# A nanobody against a YCII-related domain-containing protein

Target, a YCII-related domain-containing protein: MREYIYILKLIPRLHEEKNWTEKDEGLVRDHFVRLKEYCDEGKVITAGKTDREDDKGFGIVVFKEENDEKAEEFMKEDPAVKHGIMTAEVFSYKTALRSEK

Starting nanobody binder, numbered sequentially rather than by an antibody scheme: EVQLVESGGGLVQPGGSLRLSCAASGFSFGVYAVSWVRQAPGKGLEWIGRIDFFGSTDYNPSLKSLVTISRDNSKNTLYLQMNSLRAEDTATYYCARDKRFVRSRNPDDLDALDYWGQGTTVTVSS

A model of the two together, with the target as the first chain:
């Protein structure tokens, strides 16, 4: 197992709160539920986002996968990516430090 | 199937404290923000505060010194702690589910609340 990170950005339409539809809300909820399930299983090591939704906002998912092809598939199956409310890019990754506190 | 049921209302003396509960069922409570809203007799709805699923809260500035909102996702329960109650706090208190997932700049937007409980009545009187 190797470590990977994918970085997420909301599409520009969703930088304004007024533009969110109920479908958009459902997709981001599905995205979170999927990440939580994989985090509970240990495949997702950590996930988080900046506390902003503008063009400087982003989310991260640090996870384990066998190889680059499988890592790309894992990212593309994210409901927010699959259904086009976020764009994403995946990179191989190394966790250098982790706090125990 | 979505249900929110408030409890813990009743008669309390001025200066007293009360904790209200809201039992949620029929949906995945842990991934929704929820709000408390109240309505005094003959008045409009007044937003009290909102708690997101991370536990971050926003409060009506006029009420923030009197109230604390908390949640226990393992029990599917939302709480409202009220202190130093006055006669003007007499109202029906509602919990309501927020349809929005993301943190909102407009946490007091009542149009975002898609399911409401039936309310619990608090009377502050001598």
């Amino acid at each position: 197992m190797r470590e990977y990170i994918y970085i997420l950005k909301l599409i520009p339409r969703l930088h304004e709160e007024k533009n969110w539809t109920e479908k958009d809300e459902g997709l981001v909820r599905d995205h979170f539920v999927r990440l939580k399930e994989y985090c509970d299983e240990g495949k997702v090591i950590t996930a988080g986002k900046t506390d902003r939704e503008d063009d400087k906002g982003f989310g991260i998912v640090v996870f384990k996968e066998e190889n680059d092809e499988k890592a790309e598939e894992f990212m593309k199956e994210d409901p927010a990516v699959k259904h086009g409310i976020m764009t994403a890019e995946v990179f191989s990754y190394k966790t250098a430090l982790r706090s125990e506190k | 199937e979505v249900q929110l049921v408030e409890s813990g209302g009743g008669l309390v003396q001025p200066g007293g404290s009360l904790r209200l509960s809201c039992a949620a069922s029929g949906f995945s409570f842990g991934v929704y923000a929820v709000s408390w809203v109240r309505q005094a007799p003959g008045k409009g709805l007044e937003w009290i505060g909102r708690i997101d699923f991370f536990g971050s809260t926003d409060y009506n500035p006029s009420l923030k010194s009197l109230v604390t909102i908390s949640r226990d996702n393992s029990k599917n329960t939302l709480y409202l702690q009220m202190n130093s109650l006055r006669a003007e706090d007499t109202a029906t208190y509602y919990c309501a589910r927020d349809k929005r997932f993301v943190r909102s700049r407009n946490p007091d937007d009542l149009d975002a609340l898609d399911y409401w409980g039936q309310g619990t009545t608090v009377t502050v009187s001598s």

All structures and binding outcomes here are computed, not measured.

## The CDR loops at the target's surface

What comes of giving the binder threonine in place of Val31 and aspartate in place of Ser56?

Result: The mutant ranks about the same, so the starting design remains the running best. Similar to valine in shape, threonine keeps CDR1 against target Arg29 and Phe32, with the same backbone hydrogen bond to Arg29. Position 56, in CDR2, makes no lasting contact either way.

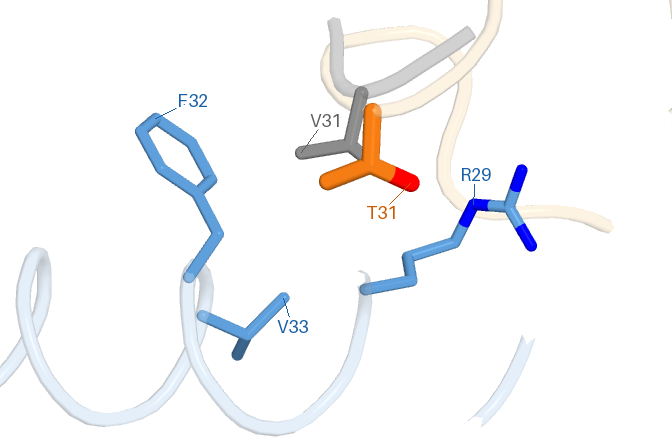
Threonine in place of Val31 near target Arg29, Phe32 and Val33, with the old side chain gray, the new one orange and target residues blue. Each close-up shows one of several predicted models, with close polar atoms joined by dashes; the text goes by what most predictions agree on, which may be fewer bonds.

What if CDR3 takes arginine in place of Val102 and aspartate in place of Arg103?

Result: Predicted affinity falls. In the running best, Val102 rests on target Trp20 and Arg103 grazes target Asp51, but the mutant cannot be placed reliably. Repulsion between the aspartates is a possible cause, though the swaps are not tested separately.

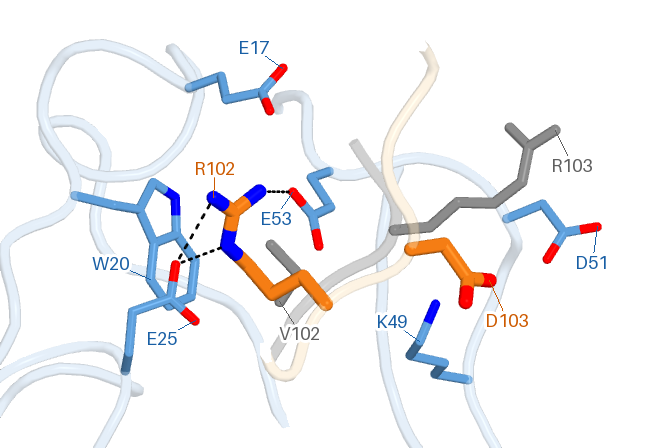
Arginine in place of Val102 and aspartate in place of Arg103, with target Trp20, Asp51 and Glu53.

How does the binder fare with histidine in place of Arg100 and glutamate in place of Phe101?

Result: It ranks far worse and has no dependable pose. Originally, Arg100 forms a salt bridge with target Glu17, while Phe101 lies against Val28, Arg29 and Phe32 on a target helix. Mostly neutral histidine probably gives up the bridge, and glutamate brings charge to a largely nonpolar patch.

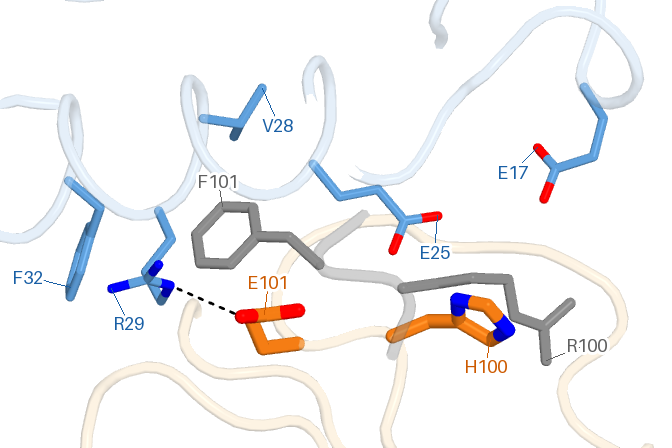
Histidine in place of Arg100 and glutamate in place of Phe101, with target Glu17, Val28 and Phe32.

What about aspartate in place of Arg100 and glutamate in place of Arg103?

Result: The pair is predicted to weaken binding greatly, and no clear binding geometry emerges. The binder's arginines lie by target Glu17, Glu25 and Asp51, so reversing both charges likely turns attraction into repulsion.

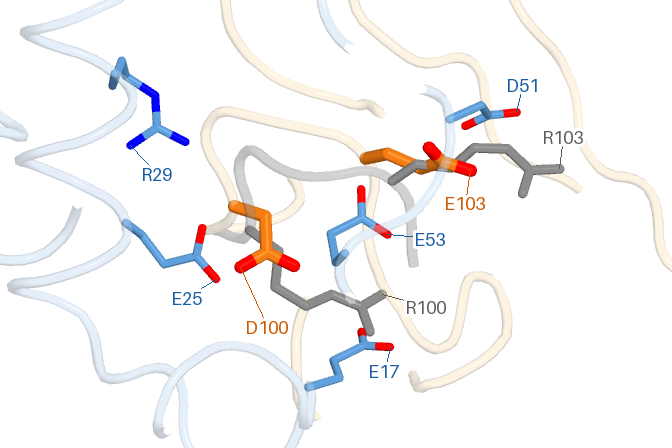
Aspartate in place of Arg100 and glutamate in place of Arg103, overlaid on the earlier pose near target Glu17, Glu25 and Asp51.

What follows from valine in place of Phe53 in CDR2 and aspartate in place of Asn106 in CDR3?

Result: This mutant ranks better and becomes the running best. Before the swaps, Phe53 leans on target Phe32 and Asn106 brushes target Glu17. Neither replacement holds a steady contact in this model, so the contacts do not explain the gain.

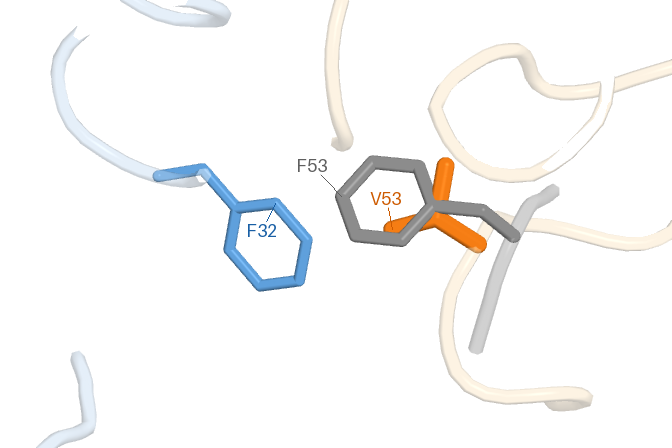
Valine in place of Phe53, with target Phe32.

## Around the target's Arg29 and Glu17

How do methionine in place of Tyr32 in CDR1 and tyrosine in place of Arg103 in CDR3 compare?

Result: They are predicted to diminish binding. Methionine still meets target Arg29. Whereas Arg103 only skims target Glu17 and Glu53, tyrosine lies against both, along with Glu16 and Trp20, and hydrogen bonds to the target backbone from Leu14 to Glu16. Losing the ring at 32 or the positive charge at 103 may outweigh these additions.

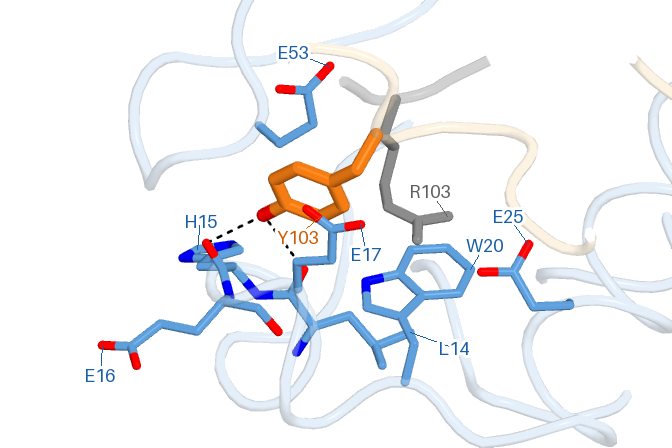
Tyrosine in place of Arg103, with target Leu14 to Glu17, Trp20 and Glu53.

What happens with glutamate in place of Asp98 and arginine in place of Phe101?

Result: Predicted affinity falls sharply, and the mutant's placement is uncertain. Asp98 has only a glancing contact with target Arg29, whereas Phe101 covers the helix. Exchanging that ring for a charged side chain seems the likelier cause.

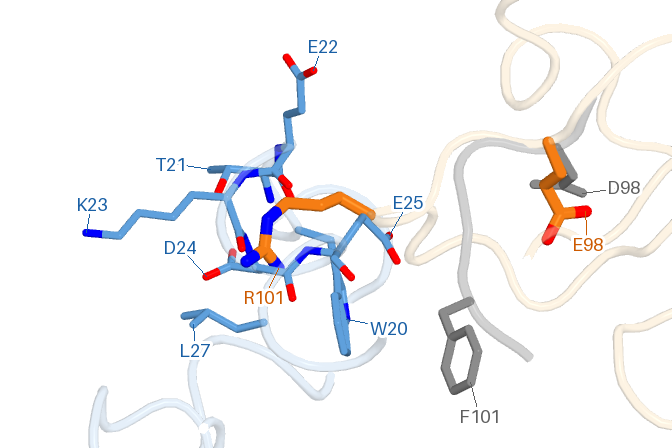
Glutamate in place of Asp98 and arginine in place of Phe101, overlaid on the earlier pose with target Trp20, Glu22 and Glu25.

And aspartate in place of Tyr32 with proline in place of Phe101?

Result: The combination is predicted to be highly damaging, leaving no trustworthy pose. It removes aromatic rings that lie against target Arg29. Proline also lacks a backbone NH and restricts the loop, which could disrupt the backbone hydrogen bond from position 101 to target Glu25.

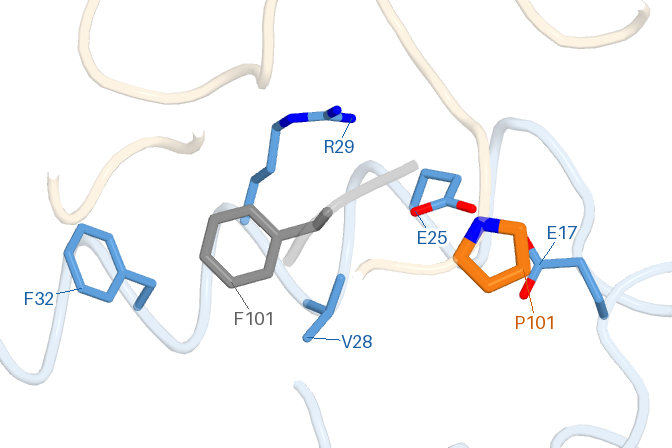
Proline in place of Phe101, overlaid on the earlier pose with target Glu25, Val28, Arg29 and Phe32.

What do alanine in place of Val31 and threonine in place of Ser104 do?

Result: Predicted affinity rises, and both swaps are carried forward. Alanine keeps the backbone bond and packing with target Arg29, though here it loses Phe32. Thr104 hydrogen bonds to target Glu17, a bond Ser104 makes in the starting design but has since lost. Elsewhere, binder Phe54 reaches target Lys49, while binder Lys99 and Arg103 gain salt bridges to target Glu22 and Asp51, respectively. The pair may help the loops settle more closely.

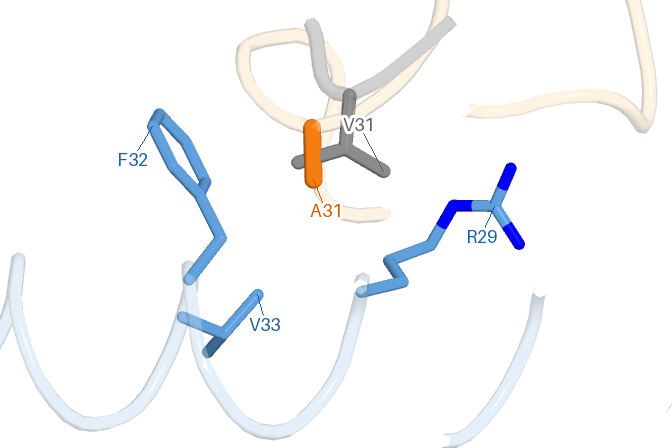
Alanine in place of Val31, with target Arg29, Phe32 and Val33.

## The target helix and the Trp20 loop

Where do glutamine in place of Phe101 and leucine in place of Val102 leave the binder?

Result: It ranks worse. Glutamine keeps the backbone bond to target Glu25 and adds a hydrogen bond to Arg29, but no longer touches Phe32. Leucine extends the contact with target Trp20 to Lys49 and Glu53. These additions may not repay the lost aromatic packing.

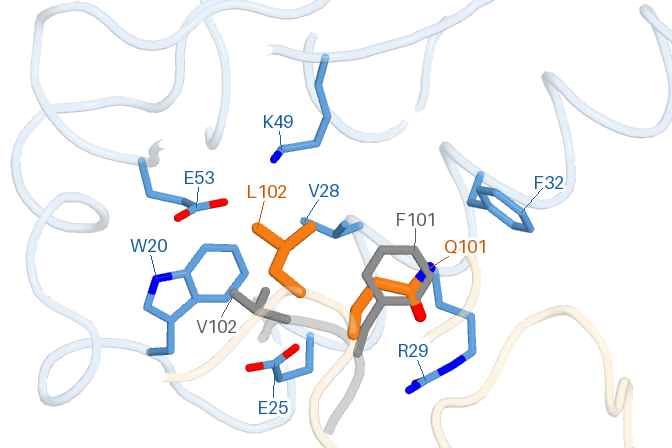
Glutamine in place of Phe101 and leucine in place of Val102, with target Trp20, Arg29, Phe32 and Lys49.

Does anything change with serine in place of Gly30 and asparagine in place of Asp109?

Result: The swaps are predicted to be tolerated, ranking about level, and are not kept. In CDR1, a faint touch on target Phe32 gives way to contact with target Lys36. Position 109, in CDR3, has no stable target partner before or after.

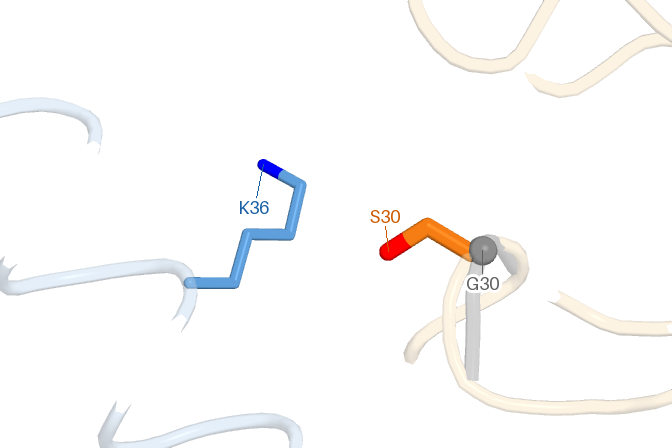
Serine in place of Gly30, with target Lys36.

What is the effect of arginine in place of Val102 and lysine in place of Arg105?

Result: Together they are predicted to strengthen binding, giving a new running best. Arg102 stays against target Trp20 and also reaches Glu17, plausibly suiting an aromatic residue in acidic surroundings. Lys105 preserves the backbone bond to target Glu17. The earlier setback with Arg102 may therefore reflect the accompanying Asp103, although other positions have changed too.

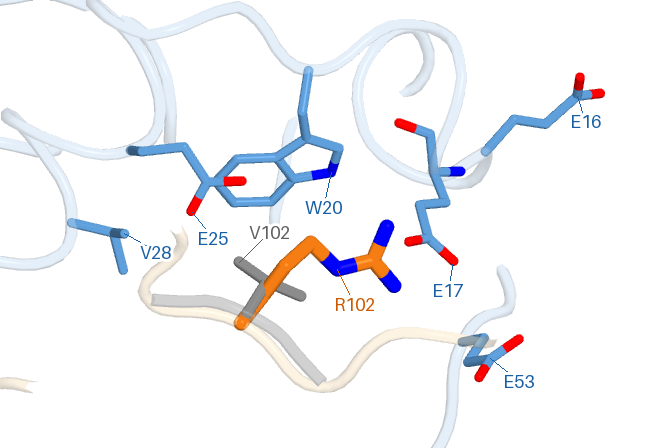
Arginine in place of Val102, with target Glu17, Trp20 and Glu25.

How does a mutant with leucine in place of Phe101 and threonine in place of Arg102 rank?

Result: It ranks worse. Leucine retains phenylalanine's partners on the helix, but threonine loses target Glu17 and Trp20 and scarcely reaches Glu53. The short, neutral side chain at 102 may be responsible, though leucine could also fill its site less well.

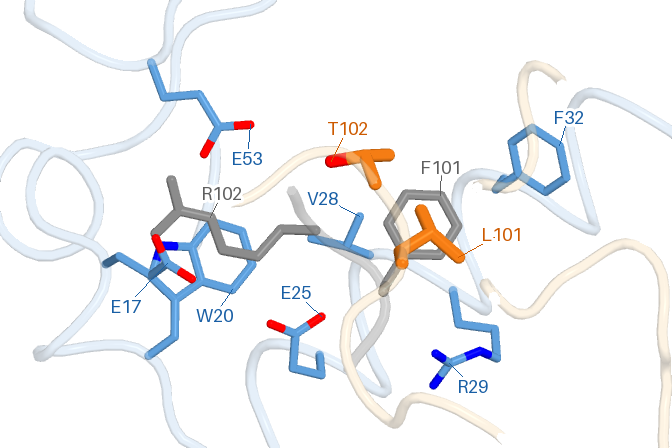
Leucine in place of Phe101 and threonine in place of Arg102, with target Glu17, Trp20, Phe32 and Glu53.

## CDR1 and its neighbouring loops

What if the binder carries lysine in place of Ala31 and serine in place of Phe101?

Result: Predicted affinity falls steeply, with no convincing bound arrangement. In the running best, both Ala31 and Phe101 touch target Arg29 and Phe32. Serine is probably too small and polar to replace the ring, and lysine may be repelled by Arg29.

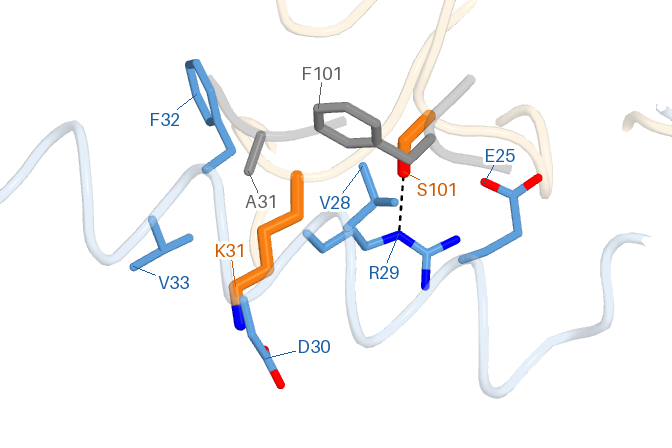
Lysine in place of Ala31 and serine in place of Phe101, with target Val28, Arg29 and Phe32.

How about isoleucine in place of Ala31 and tyrosine in place of Val53?

Result: The mutant ranks far worse. Isoleucine keeps alanine's contacts, and tyrosine meets target Phe32, as Val53 now does. Binder Phe54 loses target Lys49, while binder Arg102 gains target Val28. Extra bulk may shift the loops, but the contacts hardly explain so large a drop.

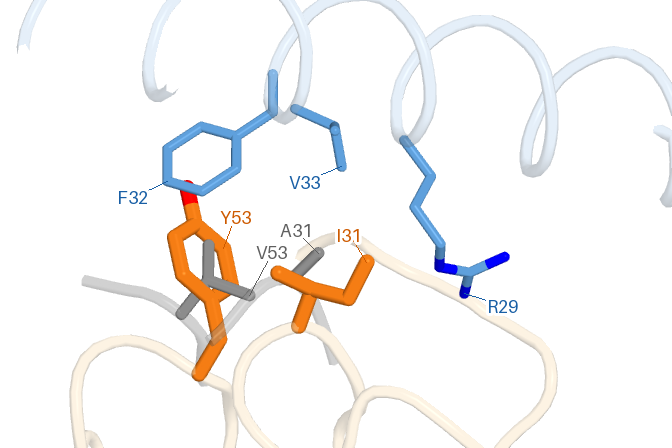
Isoleucine in place of Ala31 and tyrosine in place of Val53, with target Arg29, Phe32 and Val33.

What comes of tryptophan in place of Ala31 and histidine in place of Lys105?

Result: They are predicted to diminish binding severely. Tryptophan adds contacts with target Val33 and Lys36, and histidine keeps the backbone bond to target Glu17, so lost contacts are not the explanation. Crowding at 31 or reduced positive charge at 105 might be.

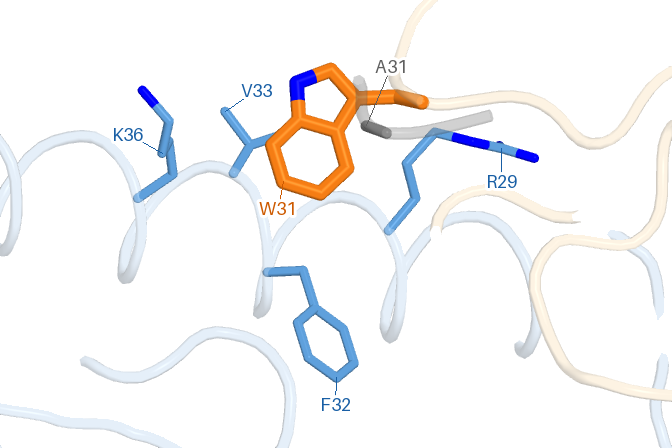
Tryptophan in place of Ala31, with target Arg29, Phe32, Val33 and Lys36.

What happens with isoleucine in place of Tyr32 and serine in place of Arg102?

Result: Predicted affinity falls a long way. Position 32 lets go of target Arg29, and position 102 trades target Glu17 and Trp20 for a marginal contact with Glu53. Both replacements appear too short to reach the former partners.

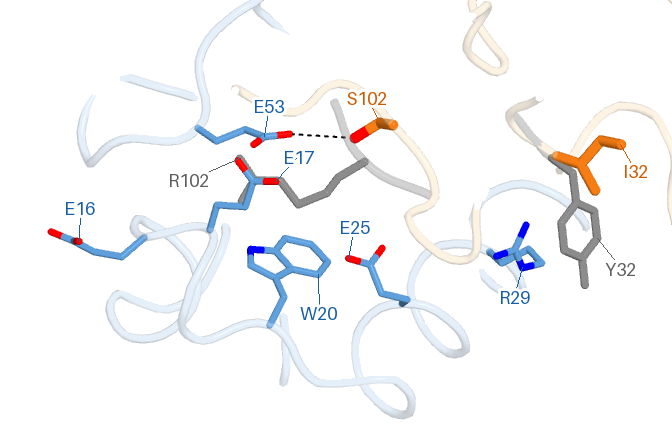
Isoleucine in place of Tyr32 and serine in place of Arg102, with target Glu17, Trp20, Arg29 and Glu53.

How does the binder respond to glycine in place of Ala31 and tyrosine in place of Val53?

Result: It ranks far worse. Glycine keeps the backbone bond to target Arg29 but loses alanine's packing, while position 53 still meets target Phe32. In CDR3, Arg100, Arg103 and Thr104 lose contacts with target Glu25, Asp51 and Glu17, respectively, suggesting a wider shift. Both mutants with Tyr53 fare badly, but each also alters position 31.

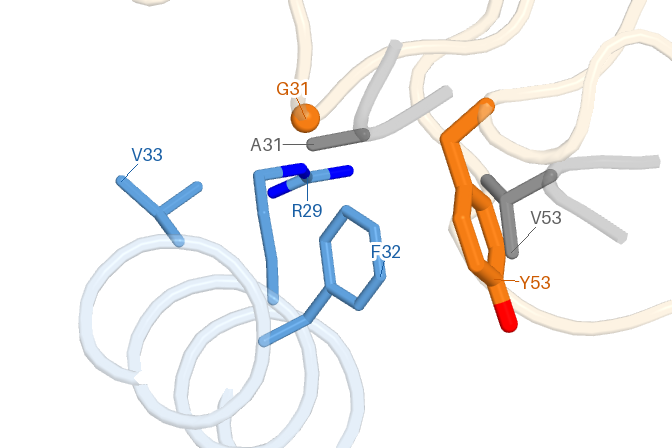
Glycine in place of Ala31 and tyrosine in place of Val53, with target Arg29, Phe32 and Val33.

## The whole interface

The overall best design carries Ala31, Val53, Arg102, Thr104, Lys105 and Asp106. It ranks far better than the start, and its interface is predicted with confidence.

Its sequence: EVQLVESGGGLVQPGGSLRLSCAASGFSFGAYAVSWVRQAPGKGLEWIGRIDVFGSTDYNPSLKSLVTISRDNSKNTLYLQMNSLRAEDTATYYCARDKRFRRTKDPDDLDALDYWGQGTTVTVSS

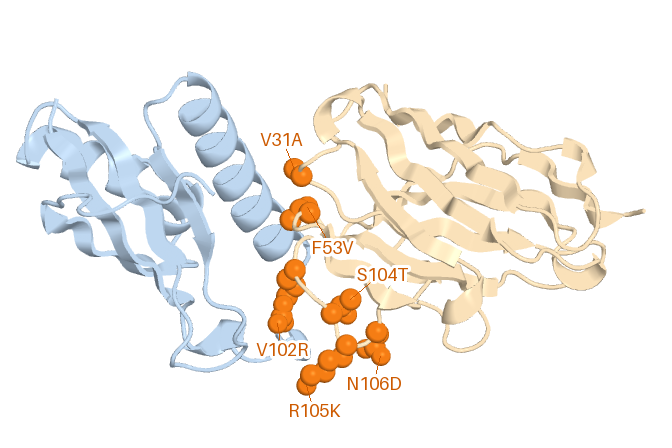
The final complex, with the target pale blue, the binder pale orange and side chains that differ from the start as orange spheres.

What does this target want from a binder?

At the target helix bearing Val28, Arg29 and Phe32, the predictions favor aromatic side chains at binder positions 101 and 32. Every mutant lacking Phe101 or Tyr32 ranks worse, though always with a second swap present. Nearby, they favor compact nonpolar residues, alanine at 31 and valine at 53, with binder Phe54 resting on target Lys49.

Along the acidic surface, the predictions favor a positively charged CDR3. Binder Lys99 and Arg103 form salt bridges with target Glu22 and Asp51, Arg100 lies against target Glu25, and the long Arg102 spans target Glu17 and Trp20. Binder Thr104 and the backbone of Lys105 hydrogen bond to that same Glu17. Binder Asp106 puts a like charge close to it, so its presence need not mean it helps.

The predictions argue against acidic residues at 100, 101 or 103, short polar ones at 102, and combinations that put glycine or a bulky residue at 31 or tyrosine at 53. They favor keeping the aromatic packing and complementary charge over simply touching more of the target.